# Editing a nanobody against an Archaeoglobales nucleotidyltransferase domain

The starting design is a 113-residue nanobody (VHH) modelled against a nucleotidyltransferase domain from Archaeoglobales. All structures and effects on binding described here come from computation, and none has been measured.

Target sequence: MIYQPALSETKRAAIDEFVRELMKRYGERVKRVILFGSVARGDIHSESDIDVLIIGSLTLDDVIGISYPILLKYGELISPHIMSEEHYSMLKSRNSGFIKSVEREGIVLV

Starting nanobody: EVQLVESGGGVVQPGGSLRLSCVASRISISGSVMAWYRQTPGNQRDWLATITTDGITNYADSVKGRFTVSRDNAKNTVYLQMNSLRPEDTALYYCRDLWNNYWGQGTLVTVSS

Predicted complex (target, then binder):
């Protein structure tokens, strides 16, 4: 049995605040928010970024306005990846390795 | 040991309703995001619903409007109310504690006429 540690309190707080602020400000434009990468796989250490896929009609600037204050407050870097529903569907239909990985390992928050 | 135990599954006719429960022991769910998944044979577990620590809920399109997730932290329990059930909802249903990475054992729901 491989032990996987619980998510740290600062990462929990960072993710909770990120989702809350994102949905408060841009909820009408957000379809999904999915954690992926090391956090989603449970391969977590203090230096791990929090990789987030946001499916919706948002810009990187919209998301950085939320993630940057979180970095300052918690010391946790949320690394956003943004795409439209149309782009996500297109990549999925083409068997994108990235989309397959997200669907296999991702944690859906929204 | 930490356990998540689902219950409330059974056989129901199409259009019927069931309420699933997920009771946690030896860990508090109040600090974690909880989720429901389901699985049919030969397939990966499909995400259905998530409920955050502060009660925000989100649903997969296939169940939105029919399923409702809720939590009662005092009872250390998460619920899934399933209404307007269809034969394609037949599956093994799991709860998951996302931040602590625990899975329940599953409860079987069969929807057949």
């Amino acid at each position: 049995m491989i032990y996987q540690p619980a998510l740290s309190e600062t990462k929990r707080a960072a993710i909770d605040e990120f989702v809350r602020e994102l949905m408060k400000r841009y909820g009408e434009r957000v379809k999904r928010v999915i954690l992926f990468g090391s956090v989603a796989r449970g391969d977590i250490h203090s230096e791990s970024d929090i990789d987030v896929l946001i499916i919706g009609s948002l810009t990187l600037d919209d998301v950085i306005g939320i993630s940057y204050p979180i970095l300052l407050k918690y010391g946790e870097l949320i690394s956003p990846h943004i795409m439209s529903e149309e782009h996500y569907s297109m990549l999925k239909s083409r068997n994108s390795g990235f989309i397959k990985s997200v669907e296999r390992e991702g944690i859906v928050l929204v | 040991e930490v356990q998540l135990v689902e219950s409330g599954g059974g056989v129901v006719q199409p259009g019927g309703s069931l309420r699933l429960s997920c009771v946690a022991s030896r860990i508090s769910i109040s600090g974690s995001v909880m989720a429901w998944y389901r699985q049919t044979p030969g397939n990966q577990r499909d995400w259905l619903a998530t409920i955050t620590t502060d009660g925000i809920t989100n649903y997969a399109d296939s169940v939105k409007g029919r399923f409702t997730v809720s939590r009662d932290n005092a009872k250390n329990t998460v619920y899934l109310q399933m209404n307007s059930l269809r034969p394609e909802d037949t599956a093994l249903y799991y709860c998951r504690d996302l931040w602590n990475n625990y899975w329940g054992q599953g409860t079987l729901v069969t929807v057949s006429s």

Numbering is sequential along each chain and follows no antibody scheme.

The binder's CDR2 lies along a target strand, where Thr50 and Asn58 hydrogen bond to the backbone of the target's Val108 and Leu109. From the framework, Trp47 rests against the target's Val108 and Asp61 forms a salt bridge with its Arg32. In CDR3, Trp99 sits among the target's Leu7, Arg12, Ile15 and Leu35. Binder Asn100 and the backbone of Gly31, in CDR1, both hydrogen bond to that Arg12, which lies on a helix.

Each round edits the incumbent, the best design so far, and is judged against it.

## CDR2 and its neighbours along the helix and strand

Round 1 makes T53K in CDR2, and the predicted change in binding is a decrease. Binder Thr53 only grazes the target's Asp16. A lysine might seem a natural partner for that acid, but the variant cannot be placed reliably, so no contacts explain the loss.

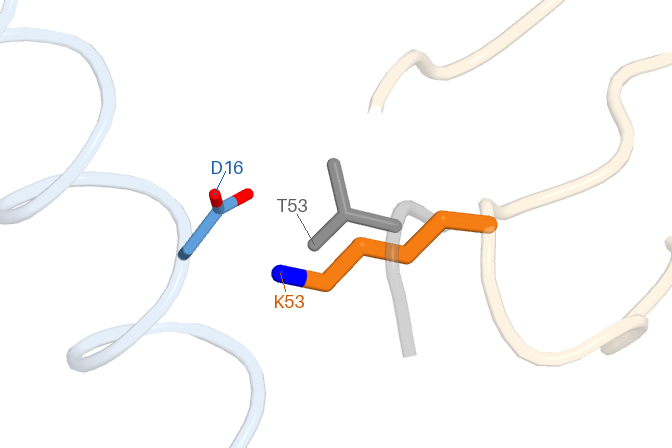
T53K beside the target's Asp16, with the old side chain in gray, the new one in orange and target residues in blue. Only one of the repeated predictions is pictured each time, with dashes for its possible hydrogen bonds; the text goes by what most predictions agree on, which may be fewer bonds.

With G31K+N58H in place in round 2, the target is predicted to be engaged less well than by the incumbent. The edits add bulk where binder Gly31 meets the target's Arg12 and where Asn58 meets its Leu109 and Val110. Charge repulsion or crowding could be responsible, but the pose is uncertain and the edits cannot be separated.

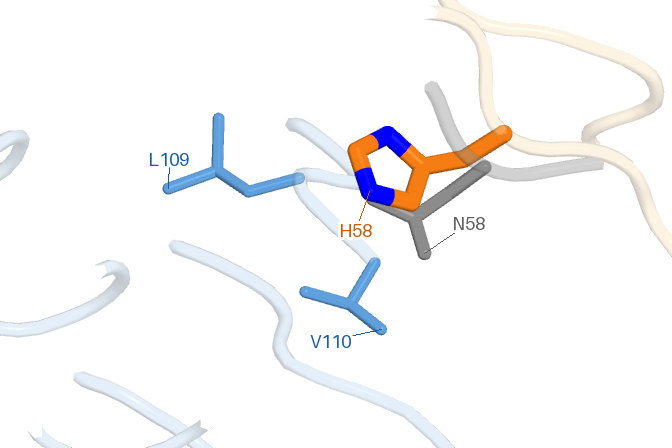
N58H with the target's Leu109 and Val110.

Following D54S+Y59F in round 3, both in CDR2, the binder is expected to bind more strongly. Binder Asp54 has no lasting contact, whereas Ser54 brushes the target's Arg20. Phe59 keeps the hydrogen bond to the target's Arg32, which uses the binder's backbone and needs no tyrosine hydroxyl.

Elsewhere, binder Trp47 and Thr50 settle against the target's Val110 and Leu109 respectively, and Trp99 bonds to its Asp16, though Asn58 loses its hydrogen bond. Removing an acid near the target's Asp16 may help, but neither edit is tested alone. Both are carried forward.

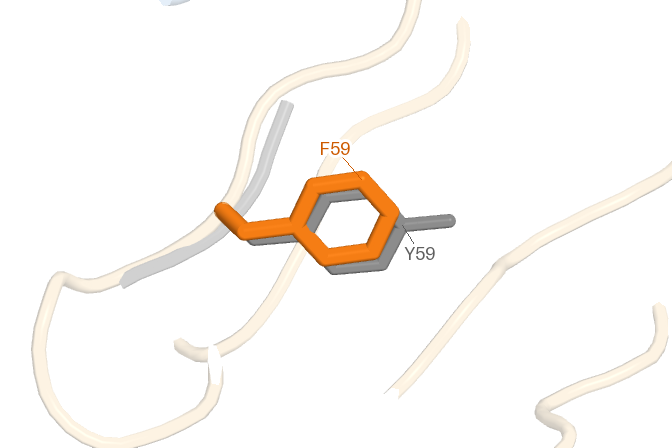
Y59F, with no target residue near enough to be drawn.

In round 4, per the model, T50I in CDR2 probably lowers affinity a great deal. Binder Thr50 hydrogen bonds to the backbone of the target's Val108 while leaning on its Leu109. Isoleucine is larger and has no hydroxyl, so it would plausibly leave a buried backbone group unpaired. No trustworthy pose emerges to check this.

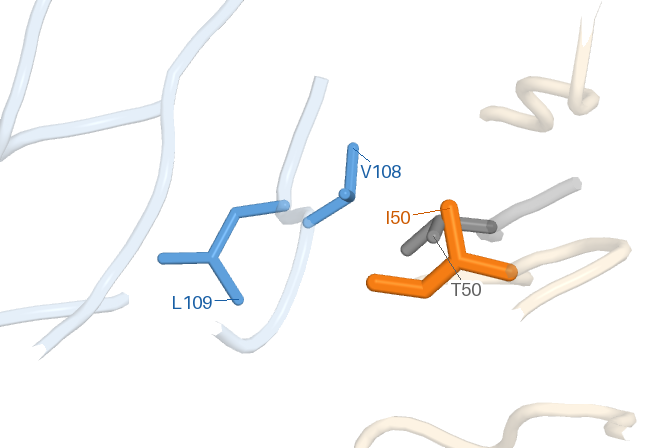
T50I with the target's Val108 and Leu109.

Round 5's G31F+T50I variant should bind far less tightly than the incumbent. It puts a ring where binder Gly31 now only skims the target's Arg12, and again the placement is unreliable. T50I alone already brings a large predicted loss, so little can be learned about Phe31.

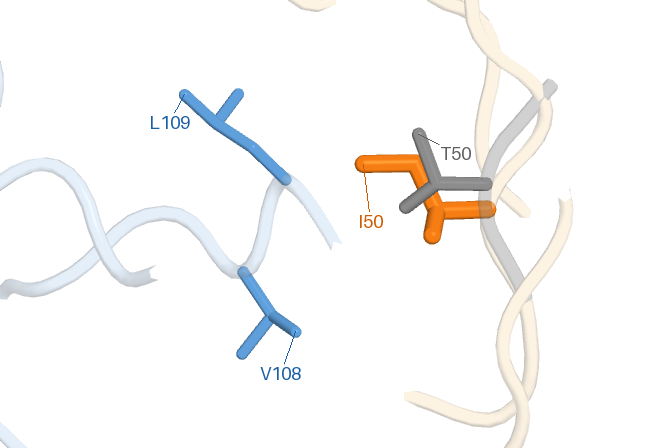
T50I, from the paired variant, with the target's Val108 and Leu109.

## CDR3, CDR1 and the helix face

Predicted affinity following W99F+N101S, both in CDR3, turns out much lower in round 6. In the incumbent, binder Trp99 contacts the target's Leu7, helix, Leu35 and Leu109, while Asn101 hydrogen bonds to its Gln4. Both replacements are smaller and may fall short of these partners, though the model settles on no dependable arrangement.

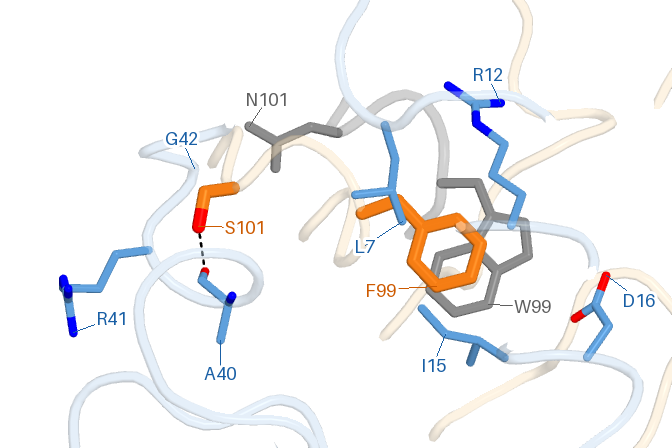
W99F+N101S with target residues including Leu7, Arg12, Ile15 and Asp16.

For V33H+T53N in round 7, the computed effect on binding is a decrease. Binder Val33, in CDR1, and Thr53 only graze the target's Asp16, and both replacements hydrogen bond to it. Binder Asn58 also gains a bond to the backbone of the target's Val110, while Trp47 loses contact with that residue. New hydrogen bonds need not be a net gain, perhaps because polar groups must shed water to form them.

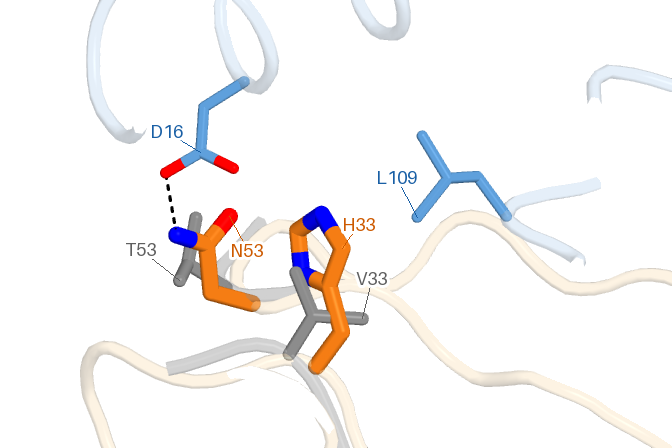
V33H+T53N with the target's Asp16 and Leu109.

With V33S in place in round 8, the modelled binder engages the target far better than the incumbent does. Binder Ser33 makes no persistent contact itself, and the changes appear around it. Binder Gly31 regains its bond to the target's Arg12, Ser54 bonds to its Asp16, and Asn58 recovers its bond to the Leu109 backbone. Binder Trp99 and Asn101 give up hydrogen bonds to the target's Asp16 and Gln4 side chains.

A small residue here may let the loops seat better, which would also fit the result with bulky histidine. V33S joins the incumbent.

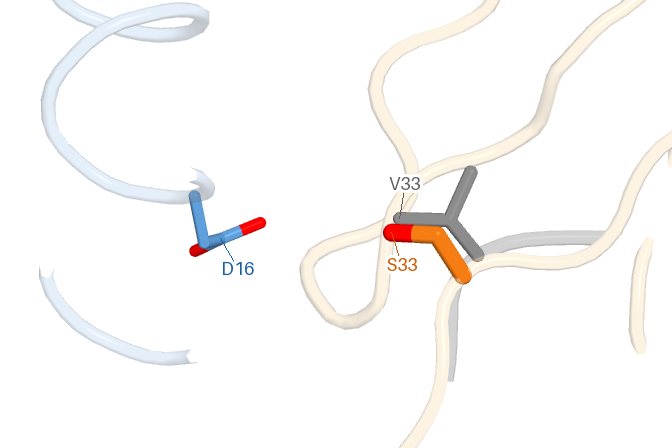
V33S with the target's Asp16.

Following F59E+N100Q in round 9, the binder is predicted to bind more weakly. Binder Phe59 is now only in light contact with the target's Arg32, and Glu59 forms no stable pairing despite its opposite charge. In CDR3, the longer Gln100 rests against the target's Ala6, abandoning Asn100's hydrogen bond to Arg12. That lost bond is a plausible cost, though either edit could contribute.

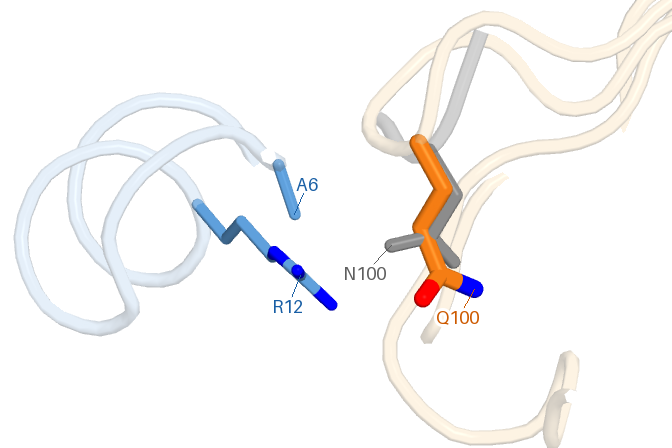
N100Q with the target's Ala6 and Arg12.

Per the model, round 10's S32N+T52V probably cuts affinity sharply. Both original residues, in CDR1 and CDR2, are marginal contacts. Binder Asn32 now hydrogen bonds to the target's Arg12, Val52 leans on its Leu109, and Thr53 meets its Asp16. However, the bonds from binder Gly31 to Arg12 and Ser54 to Asp16 disappear, suggesting that the new contacts displace a better arrangement.

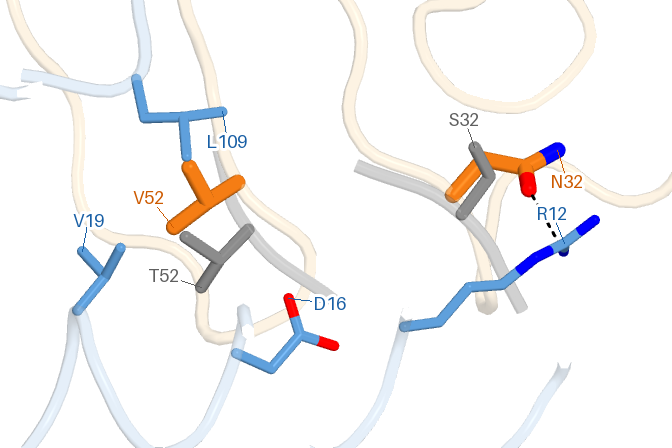
T52V+S32N with the target's Arg12, Asp16, Val19 and Leu109.

The T53K+S54K variant of round 11 should bind much less tightly than the incumbent. It removes the serine through which binder position 54 bonds to the target's Asp16, and puts two long, positive side chains near a helix that also carries Arg12 and Arg20. Crowding or repulsion is plausible, but the pose is too uncertain to tell.

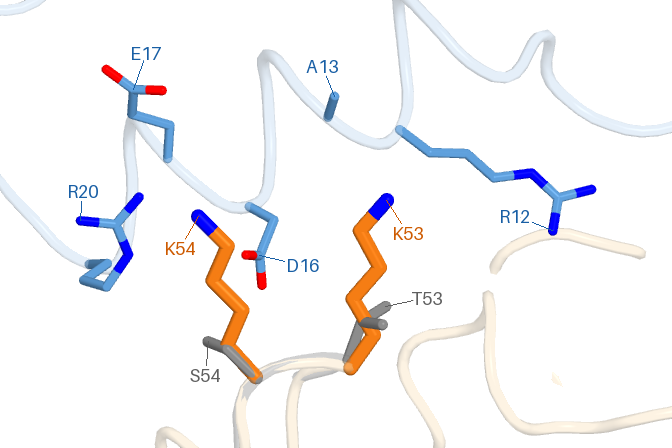
T53K+S54K laid onto the earlier design's pose, with target residues including Arg12, Asp16, Glu17 and Arg20.

Computed affinity following W99F alone turns out lower in round 12. Binder Phe99 keeps the backbone hydrogen bond to the target's Leu7 and still lies against Leu7, Arg12 and Ile15. It no longer reaches the target's Leu35 or Leu109, so tryptophan's larger ring system seems necessary to fill this largely hydrophobic site.

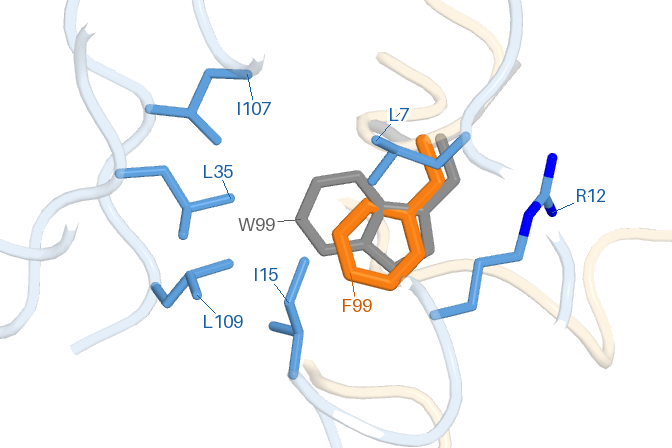
W99F with the target's Leu7, Arg12, Ile15, Leu35, Ile107 and Leu109.

## The target's N-terminal loop and the rim of the site

For N58S+N101R in round 13, the predicted change in binding is a large increase. In CDR2, Ser58 preserves asparagine's contacts with the target's Leu109 backbone and Val110 using a smaller side chain. In CDR3, Arg101 keeps the bond to the backbone of the target's Pro5, lies along its Gln4 and reaches the backbone of its Val39. Arginine's length and hydrogen-bond donors suit such scattered carbonyls.

Binder Ile56 also comes against the target's Val19, and Lys64 no longer sits near the target's like-charged Arg32, while Trp47 loses contact with its Val110. The credit cannot be divided, and both edits enter the incumbent.

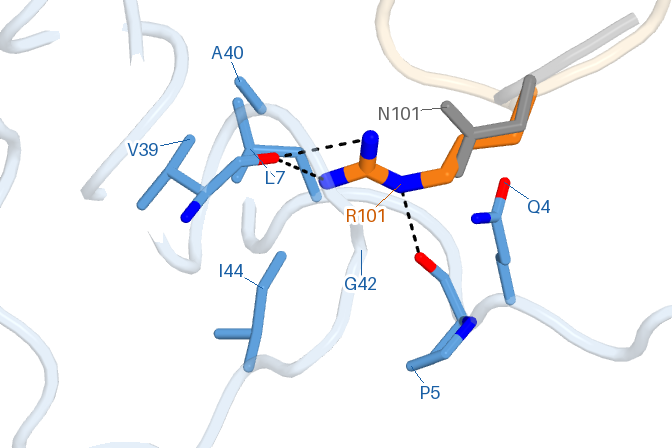
N101R with target residues including Gln4, Pro5 and Val39.

With G31E+T52Y in place in round 14, predicted engagement is far poorer than the incumbent's. Binder Glu31 keeps the backbone bond to the target's Arg12 but adds no salt bridge. Tyr52 rests against the target's Val19 and Leu109 and bonds to the Leu109 backbone, and binder Trp47 regains the target's Val110. Yet binder Thr50 loses its hold on the strand and Ile56 leaves the target's Val19. The large ring may be prying its neighbours away.

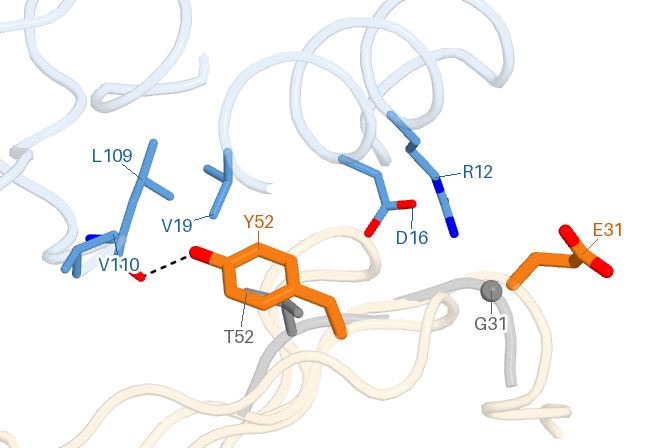
T52Y+G31E with the target's Arg12, Asp16, Val19, Leu109 and Val110.

Following S54K+I56V in round 15, both in CDR2, the binder is expected to bind much more weakly. Binder Ser54 bonds to the target's Asp16 through both side chain and backbone, whereas Lys54 merely brushes its Arg20. Binder Ile56 sits against the target's Val19 and Arg20, but the shorter Val56 only skims Val19 and Met23. Binder Thr53 picks up a bond to Asp16, apparently too little to compensate.

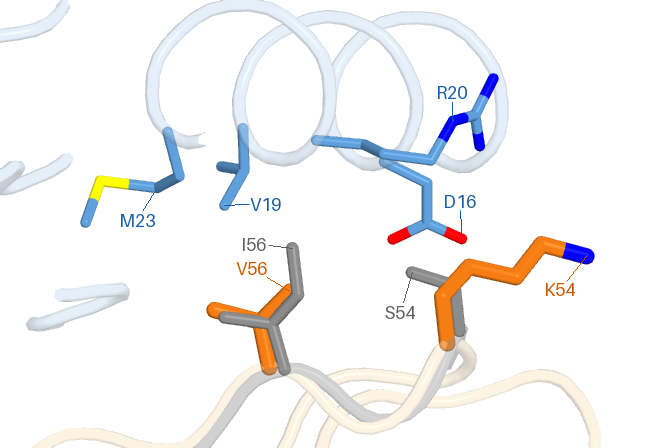
I56V+S54K with the target's Asp16, Val19, Arg20 and Met23.

In round 16, per the model, S54K+R101D probably lowers affinity greatly. Besides removing binder Ser54 again, it replaces Arg101 with a short acid that cannot donate hydrogen bonds to the carbonyls of the target's Pro5 and Val39. The variant has no credible pose, and either edit might be enough to explain the loss.

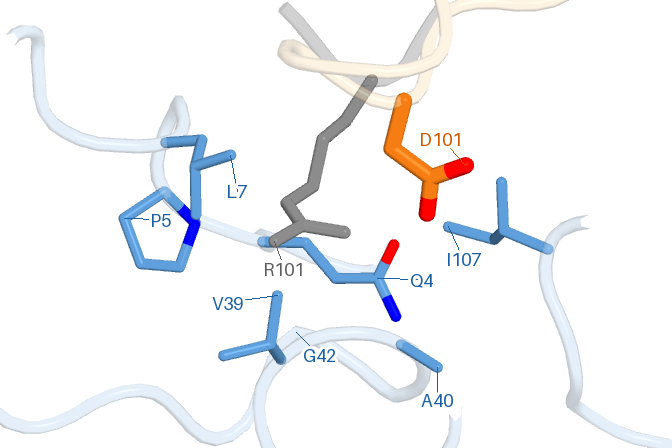
R101D laid onto the earlier design's pose, with target residues including Gln4, Pro5 and Val39.

Round 17's I56V+N100D variant should bind about as well as the incumbent, which stays in place. Binder Val56 keeps contact with the target's Val19 but loses Arg20. Asp100 turns the hydrogen bond with the target's Arg12 into a salt bridge, and the backbone of binder Trp99 also bonds to that arginine. The edits may each be neutral or may offset each other. Since Val56 is tolerated here, Lys54 is the likelier cause of round 15's loss.

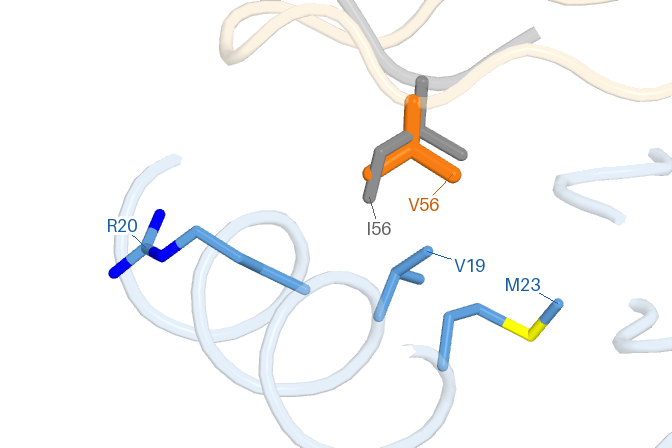
I56V with the target's Val19, Arg20 and Met23.

## What this target wants from a binder

The best design comes from round 13 and carries V33S+D54S+N58S+Y59F+N101R. Its interface is modelled with confidence, and it is predicted to bind far better than the starting design.

Final nanobody: EVQLVESGGGVVQPGGSLRLSCVASRISISGSSMAWYRQTPGNQRDWLATITTSGITSFADSVKGRFTVSRDNAKNTVYLQMNSLRPEDTALYYCRDLWNRYWGQGTLVTVSS

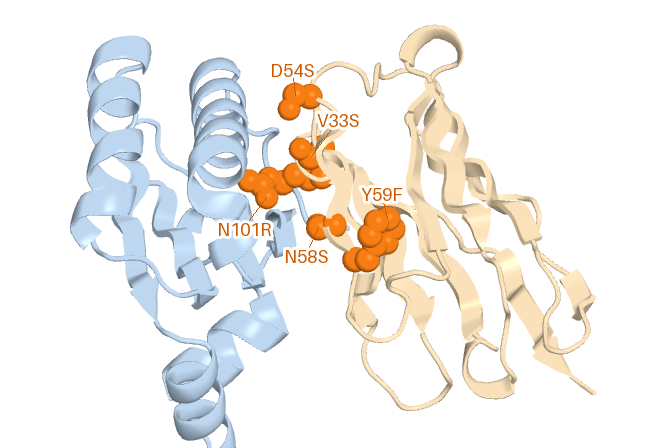
The whole final complex, with the target in pale blue, the binder in pale orange and side chains that differ from the start as orange spheres.

In CDR3, the predictions favor tryptophan at binder position 99 to fill the site lined by the target's Leu7, Ile15, Leu35 and Leu109. They also lean toward a short hydrogen-bond acceptor at 100 (asparagine or aspartate) for the target's Arg12, and arginine at 101 to reach its Pro5 and Val39 backbone.

Along the target's strand, they favor small hydroxyl-bearing side chains, binder Thr50 and Ser58, that bond to exposed backbone. Binder Trp47, Asp61 and Leu98 add hydrophobic contacts and salt bridges nearby, but are never varied. Facing the helix, the preference is for a small residue at binder position 33, serine at 54 for the target's Asp16, and an aliphatic side chain at 56 for its Val19.

The predictions argue against isoleucine at binder position 50, phenylalanine at 99 and lysine at 53 or 54. They also discourage replacing Gly31 or Thr52, although that evidence comes only from paired edits. Across this surface, an added contact appears to be worth little if it disturbs those already in place.